A tryptophan lies in a loop just ahead of the active-site cysteines of thioredoxin from Polysphondylium violaceum, offering a broad, flat ring for a binder to lean on. This thioredoxin was the target for an 87-residue minibinder. Every structure described here, and every gain, loss or tie, was estimated by computation and not measured.

Target sequence: MSIVKIIERDSDFEPYIQNTQLVLAVFSATWCGPCKALEPIVEKIAQDYQGRVSVCKIDIDDCTQTTNKYSVRSVPTCLVFVNGQKSASLAGLTSRENIIRALGI

Starting binder: DNYEVLNAFAFRVRSEETGIEVPVTGTIKLDREDRLPLFIVMNRASDDADELYARGKALATELYEEWAAENGLDTSKGGIYVRIENN

The two are predicted to dock like this:
């Protein structure tokens, strides 16, 4: 069972990031090859930092308003939210080390 | 292989003329010998998709240059190469 939260619709995203101190939001798509390669990296981070980082996944085709609001033009894109405010953006198939650095942990 | 993969990402390109929308995947590679960056874009457009090719290259260029600037890469000597993938 994955501990990565799936954001199913636009209305679920803002409450999620407002209720958690540190969020890794991963924007993805079903047709995105690099997104599939990022999945195990993100899953491992979610497992390793459970209780410190909340990790969610957003499909840009299911959450078009959220995708537009945060100007996500490519996938995968990792956004970091601290106390509900975007603090970092990582475009593309990035490394575990880059994600950890962006999270500040 | 002679390349180090630095990044990969995907995006959609839409034709204003036809409304056709295709996914495009790009990979940023670094040549291990001369250390010049290359951006390889895989386009799935058919032989009548000149608009999709041009738009895909334009967006890929923007994303590549933005990423390169954030990562301190010199794009003046590398290149963007677009391939058309046939099924």
């Amino acid at each position: 069972m994955s501990i990565v939260k799936i954001i199913e619709r636009d209305s679920d995203f803002e409450p999620y990031i407002q209720n958690t101190q540190l969020v890794l939001a991963v924007f993805s798509a079903t047709w995105c090859g690099p997104c599939k390669a990022l999945e195990p990296i993100v899953e491992k981070i979610a497992q390793d930092y459970q209780g410190r980082v909340s990790v969610c996944k957003i499909d840009i085709d299911d959450c078009t308003q959220t995708t537009n609001k945060y100007s996500v033009r490519s996938v995968p894109t990792c956004l970091v939210f601290v106390n509900g405010q975007k603090s970092a953006s990582l475009a593309g198939l990035t490394s575990r080390e880059n994600i950890i650095r962006a999270l500040g942990i | 292989d002679n390349y180090e993969v630095l990044n990969a990402f995907a995006f959609r390109v839409r034709s204003e003329e036809t409304g056709i929308e295709v996914p495009v995947t790009g990979t940023i590679k670094l040549d291990r010998e001369d250390r010049l960056p290359l951006f390889i874009v895989m386009n799935r457009a058919s032989d009548d998709a000149d608009e999709l090719y041009a738009r895909g290259k334009a967006l890929a260029t923007e994303l590549y240059e933005e990423w390169a600037a954030e990562n301190g890469l010199d794009t003046s000597k590398g290149g963007i190469y677009v391939r058309i993938e046939n099924n």

In the starting model, the binder's first strand ran along the site, with Ala8 and Ala10 making backbone hydrogen bonds to the target's Leu93 and Val75. Its second strand touched the target's Trp31 and Pro34, and its first helix formed salt bridges with the target's Arg73. All changes were made on the binder, each mutant being built from and compared with the best design so far, the incumbent.

The first mutant changed asparagine 7 to glutamine and arginine 12 to leucine, and the predicted interaction benefited greatly. Gln7 kept the asparagine's hydrogen bonds to the backbone of the target's Ala91 and Leu93, and its contact with Gly92. Leu12 gave up a salt bridge to the target's Asp61 but still lay against Trp31, whose ring may suit a compact hydrocarbon partner. The binder's Phe9 and Pro23 loosened from the target's Ser74 and Trp31, respectively. Both changes were carried forward.

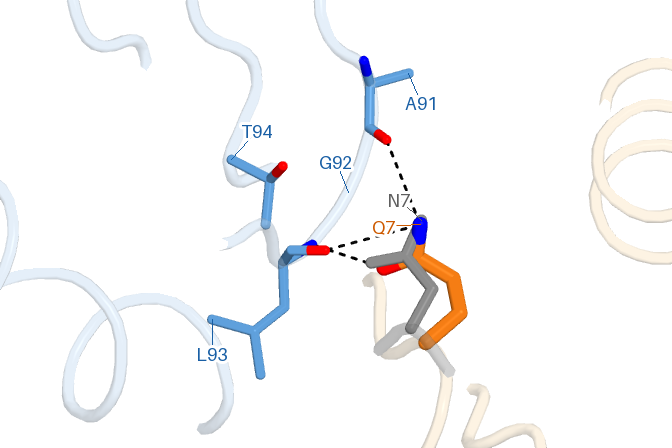
Asparagine 7 to glutamine beside the target's Ala91, Gly92 and Leu93, with the old side chain gray, the new one orange and target residues blue. The close-ups each come from a single predicted structure, whose polar contacts are dashed; the text goes by what most predictions agree on, which may be fewer bonds.

Changing alanine 10 to methionine and phenylalanine 11 to histidine came out far worse in prediction. Ala10 had nestled against the target's Trp31 and Cys32, and Phe11 against Ser74. The mutant could not be placed reliably, so crowding by methionine and the loss of a nonpolar ring were only possible explanations.

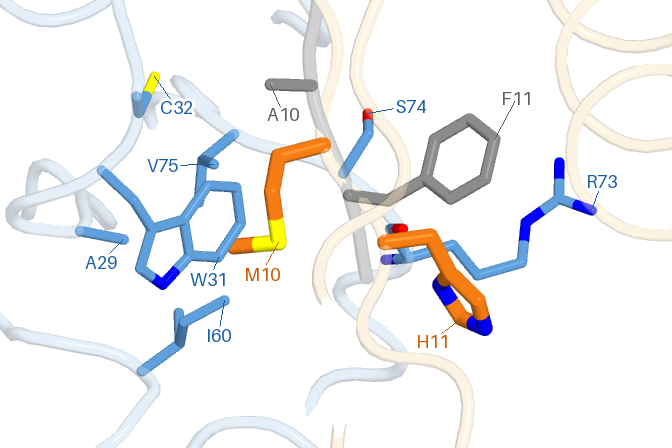
Alanine 10 to methionine and phenylalanine 11 to histidine, laid onto the earlier pose near the target's Trp31, Cys32 and Ser74.

With phenylalanine 9 changed to tryptophan and phenylalanine 11 to isoleucine, predicted affinity fell sharply. Trp9 reached the target's Ser74, which Phe9 had only grazed, and Ile11 kept its predecessor's contact with that serine. The contacts did not explain the loss.

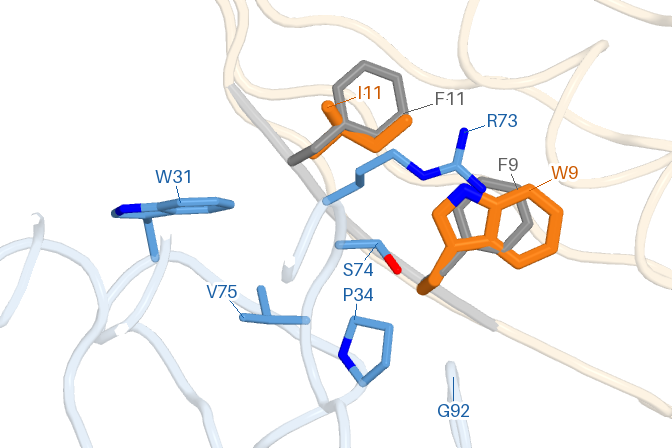
Phenylalanine 9 to tryptophan and phenylalanine 11 to isoleucine near the target's Pro34, Ser74 and Val75.

Returning glutamine 7 to asparagine while changing proline 23 to leucine gave a stronger predicted binder. Either amide at position 7 made the same hydrogen bonds. On the second strand, Leu23 settled against the target's Trp31, which proline had scarcely reached, and this extra nonpolar cover plausibly helped. The binder's Phe9 regained the target's Ser74, while its Ala10 drew away from Trp31 and Cys32. This mutant became the incumbent, carrying Leu12 and Leu23.

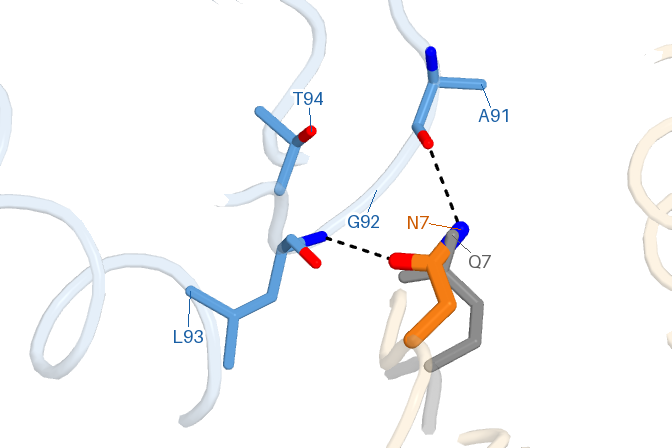
Glutamine 7 to asparagine beside the target's Ala91, Gly92 and Leu93.

The modelled interaction suffered badly when phenylalanine 9 went to glutamate and phenylalanine 11 to leucine. Both rings had rested on the target's Ser74, and without them no dependable pose emerged. Burying a carboxylate without a charged partner is costly, which may have contributed.

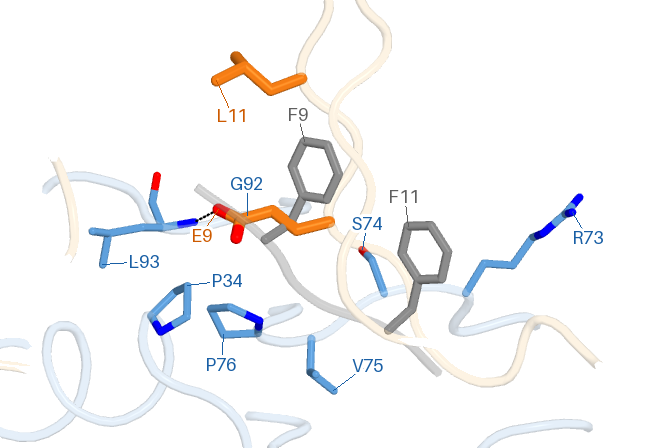
Phenylalanine 9 to glutamate and phenylalanine 11 to leucine near the target's Ser74, Val75 and Gly92.

Against the incumbent, phenylalanine 9 to leucine with leucine 23 to phenylalanine was computed to be far worse. Leu9 still met the target's Ser74, and Phe23 still met Trp31. With the same partners and similarly nonpolar side chains, the difference may have lain in shape, though the contacts did not show it.

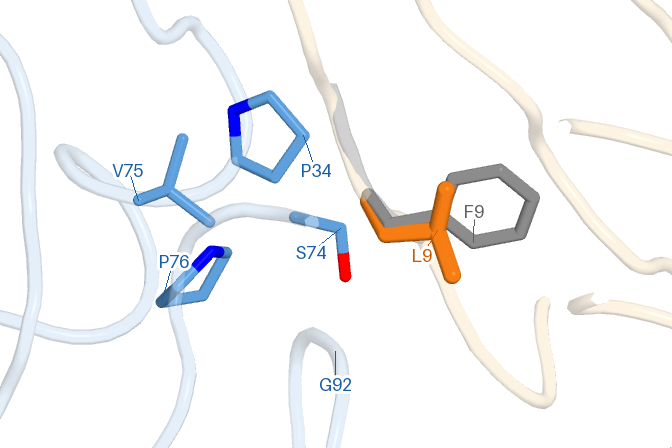
Phenylalanine 9 to leucine near the target's Pro34, Ser74 and Val75.

Predicted affinity dropped steeply for phenylalanine 11 to glutamine with leucine 12 to methionine. These first-strand neighbours had covered the target's Ser74 and Trp31, and the mutant had no trustworthy pose. Both replacements are more flexible, and glutamine is polar, so they may have made a less settled surface.

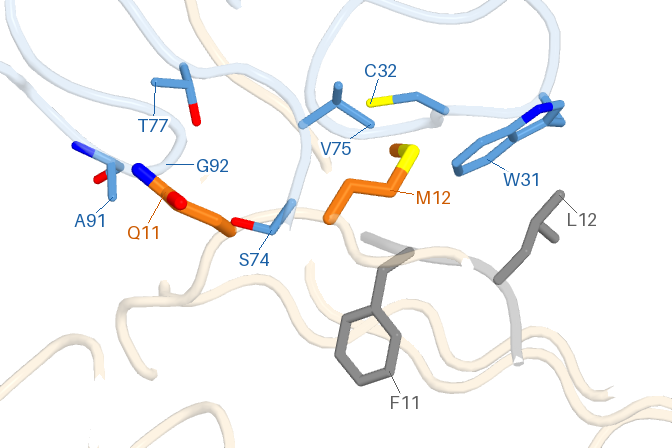
Phenylalanine 11 to glutamine and leucine 12 to methionine, laid onto the earlier pose near the target's Trp31 and Ser74.

Changing glutamate 62 to alanine and tryptophan 67 to leucine, both in the first helix, made a weaker predicted binder. Ala62 could not maintain the salt bridge to the target's Arg73, and the binder's Phe9 slipped off Ser74. Leu67 pressed on the target's Ala91, which tryptophan had merely brushed, but this apparently did not make up for what was lost.

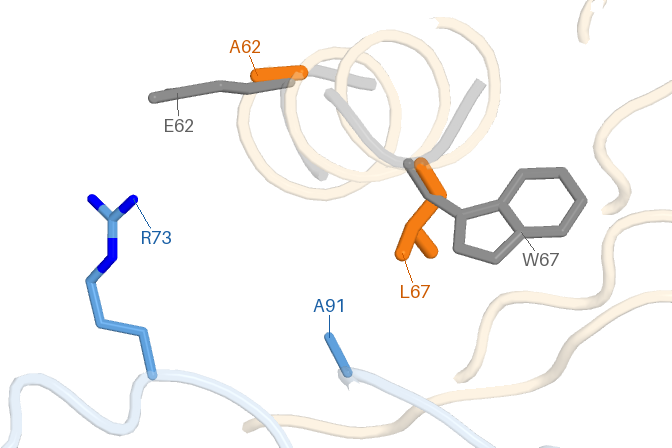
Glutamate 62 to alanine and tryptophan 67 to leucine with the target's Arg73 and Ala91.

With alanine 10 changed to tyrosine and leucine 23 to phenylalanine, the predicted interaction suffered heavily. Tyr10 kept the backbone bond to the target's Val75 and added contacts with Trp31, Cys32 and Pro34. Phe23 stayed on Trp31, and the binder's Leu59 reached Arg73. However, the binder's Ala8, Phe9 and Thr25 lost side-chain contact with the target's Leu93, Ser74 and Pro34, respectively, as though the added bulk had levered the strands out of place.

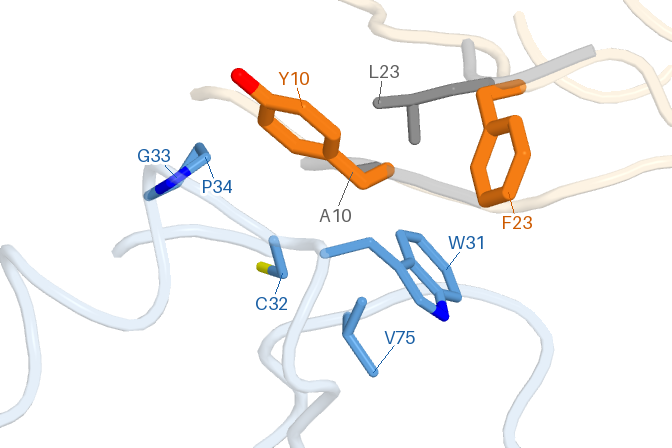
Alanine 10 to tyrosine and leucine 23 to phenylalanine near the target's Trp31, Cys32 and Pro34.

Threonine 25 to glutamate with leucine 59 to phenylalanine came out worse in the computed comparison. The helix's Phe59 gained a firmer contact with the target's Arg73, but on the second strand Glu25 hardly reached Pro34, where threonine had rested. A short side chain bearing a methyl group probably suits the proline ring better than a long, charged one.

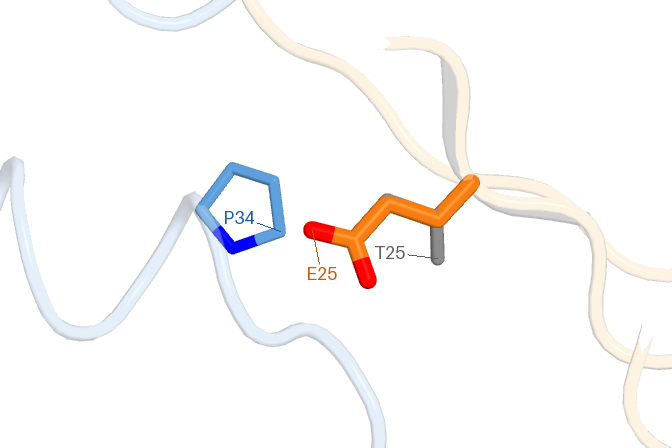
Threonine 25 to glutamate beside the target's Pro34.

Alanine 10 to tyrosine, now paired with glutamate 66 to phenylalanine, greatly lowered predicted affinity. The old residues had supplied a backbone bond to the target's Val75 and a salt bridge to Arg73. No reliable pose was found. Phenylalanine cannot form that bridge, and the result again suggested limited room at position 10.

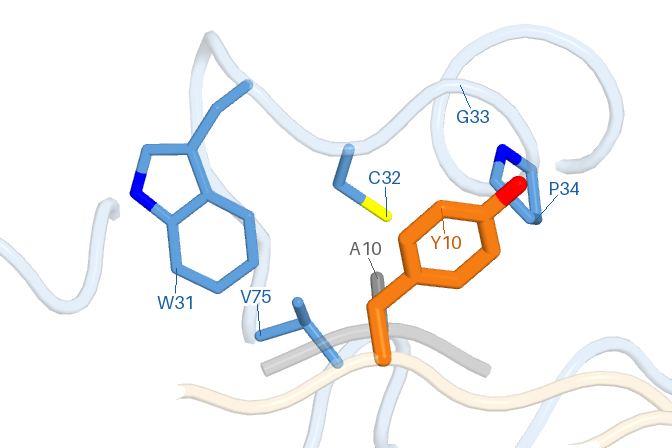
Alanine 10 to tyrosine near the target's Trp31, Cys32, Pro34 and Val75.

The mutant with asparagine 7 changed to phenylalanine and leucine 12 to serine was expected to bind much more weakly, and its placement was uncertain. Phenylalanine has no amide to bond with the backbone of the target's Ala91 and Leu93, while serine offers little nonpolar surface to Trp31. Either loss could have been responsible.

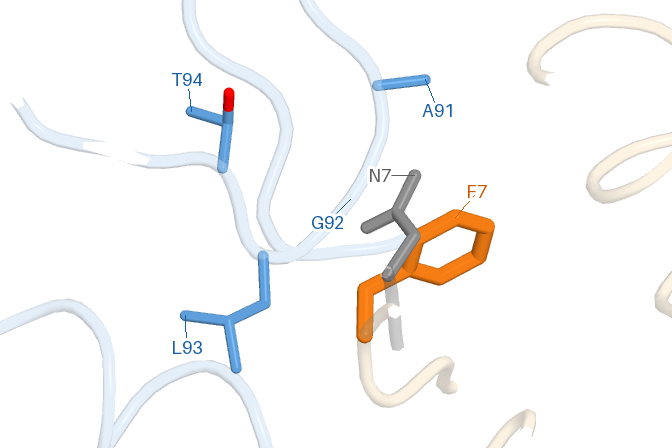
Asparagine 7 to phenylalanine, laid onto the earlier pose beside the target's Ala91, Gly92 and Leu93.

Changing phenylalanine 11 and leucine 12 both to tyrosine did great harm to the modelled interaction. The tyrosines retained the contacts with the target's Ser74 and Trp31, but the binder's Phe9 left Ser74 and its Thr25 left Pro34. The larger side chains may have shifted the binder at its neighbours' expense.

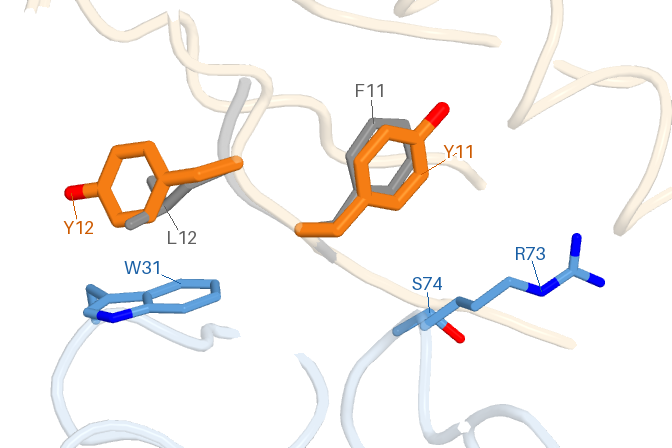
Phenylalanine 11 to tyrosine and leucine 12 to tyrosine with the target's Trp31, Arg73 and Ser74.

Phenylalanine 9 to isoleucine with leucine 23 to methionine fared far worse than the incumbent in prediction. The old contacts with the target's Ser74 and Trp31 could not be followed, because the mutant had no convincing pose. Both replacements were nonpolar, suggesting that this property alone was not enough.

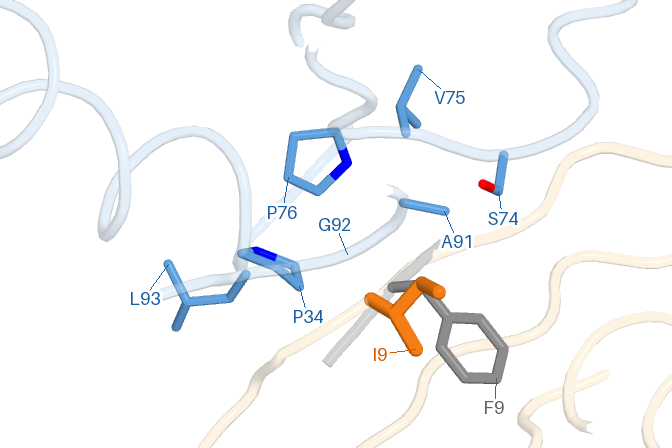
Phenylalanine 9 to isoleucine near the target's Pro34, Ser74 and Val75.

With alanine 8 changed to glutamate and glutamate 66 to glutamine, predicted affinity roughly matched the incumbent's. Glu8 preserved alanine's contacts with the target's Pro34 and Leu93, including the backbone bond. Gln66 replaced the salt bridge to Arg73 with a hydrogen bond. The binder's Leu63 gained contact with that arginine, while its Thr25 lost Pro34. Small effects may have cancelled, and the incumbent stayed.

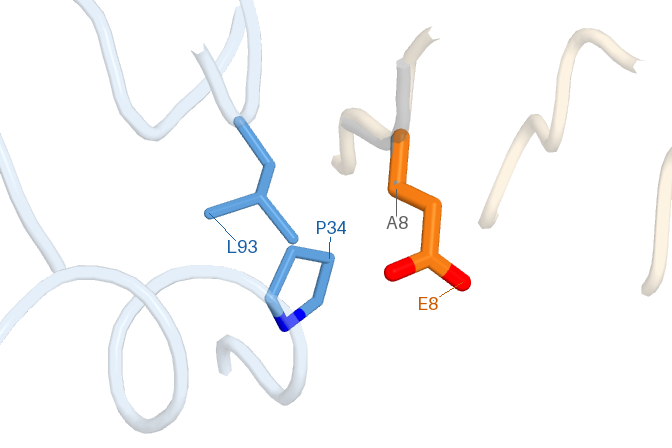
Alanine 8 to glutamate beside the target's Pro34 and Leu93.

Phenylalanine 9 to tyrosine with leucine 12 to isoleucine made a much weaker predicted binder. Adding a hydroxyl and moving a branch point look like modest changes, yet the mutant could not be positioned with confidence. The fit of the old residues against the target's Ser74 or Trp31 may have been quite exact.

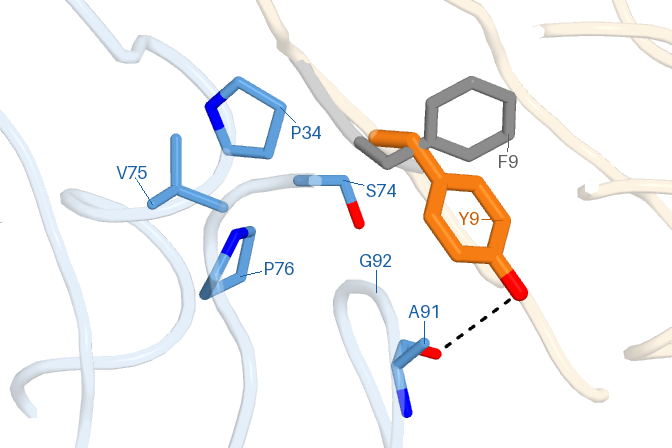
Phenylalanine 9 to tyrosine near the target's Pro34, Ser74 and Val75.

The predicted interaction deteriorated sharply with phenylalanine 9 changed to valine and phenylalanine 11 to tyrosine. One of the rings over the target's Ser74 was removed and the other gained a polar tip. No credible pose resulted, leaving the cause open, although every earlier mutant altering either phenylalanine had also fared badly.

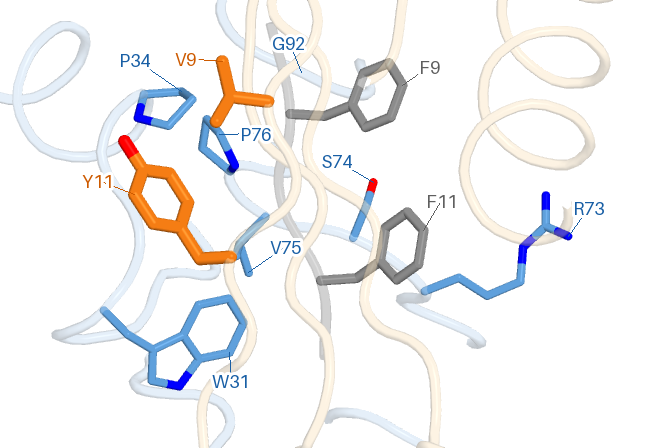
Phenylalanine 9 to valine and phenylalanine 11 to tyrosine, laid onto the earlier pose near the target's Ser74 and Val75.

Alanine 8 to valine with leucine 63 to glutamine was computed to be far worse. Val8 kept its contact with the target's Pro34 and its backbone bond to Leu93, but no longer packed against that leucine, and the binder's Thr25 left Pro34. Gln63, like leucine before it, only skimmed the target. Since glutamate had been accommodated at position 8, valine's branching close to the backbone was a likelier problem than size, though the polar change in the helix could equally have been at fault.

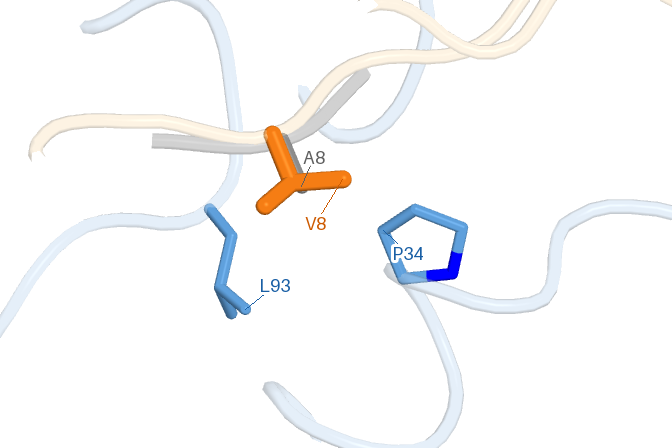
Alanine 8 to valine beside the target's Pro34 and Leu93.

The best design overall differed from the start only by arginine 12 to leucine and proline 23 to leucine. It had a confidently modelled interface and was predicted to bind far better than the starting binder.

Final binder: DNYEVLNAFAFLVRSEETGIEVLVTGTIKLDREDRLPLFIVMNRASDDADELYARGKALATELYEEWAAENGLDTSKGGIYVRIENN

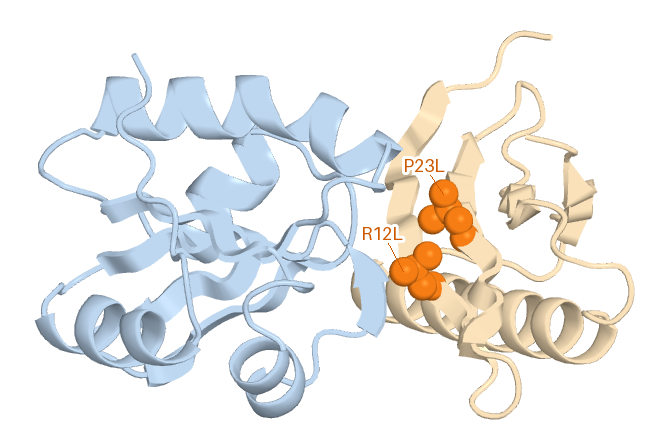
The whole final complex, with the target pale blue, the binder pale orange and the side chains that differ from the start as orange spheres.

For this target, the predictions favored a binder strand held by backbone bonds from positions 8 and 10 to the target's Leu93 and Val75, with an amide side chain at position 7 bonding to the backbone of Ala91 and Leu93. They favored leucines at binder positions 12 and 23 against the target's Trp31, phenylalanines at 9 and 11 over Ser74, and a small alanine at 10. Alanine or glutamate at 8 and threonine at 25 suited the target's Pro34. Its Arg73 was well served by the binder's Glu62 together with glutamate, or possibly glutamine, at 66.

The predictions argued against bulk at position 10, against replacing either phenylalanine or either leucine even with a close relative, and against removing the polar partners of the target's Arg73. Because changes always came in pairs, these preferences remained inferences, but new contacts repeatedly failed to help when existing ones were displaced.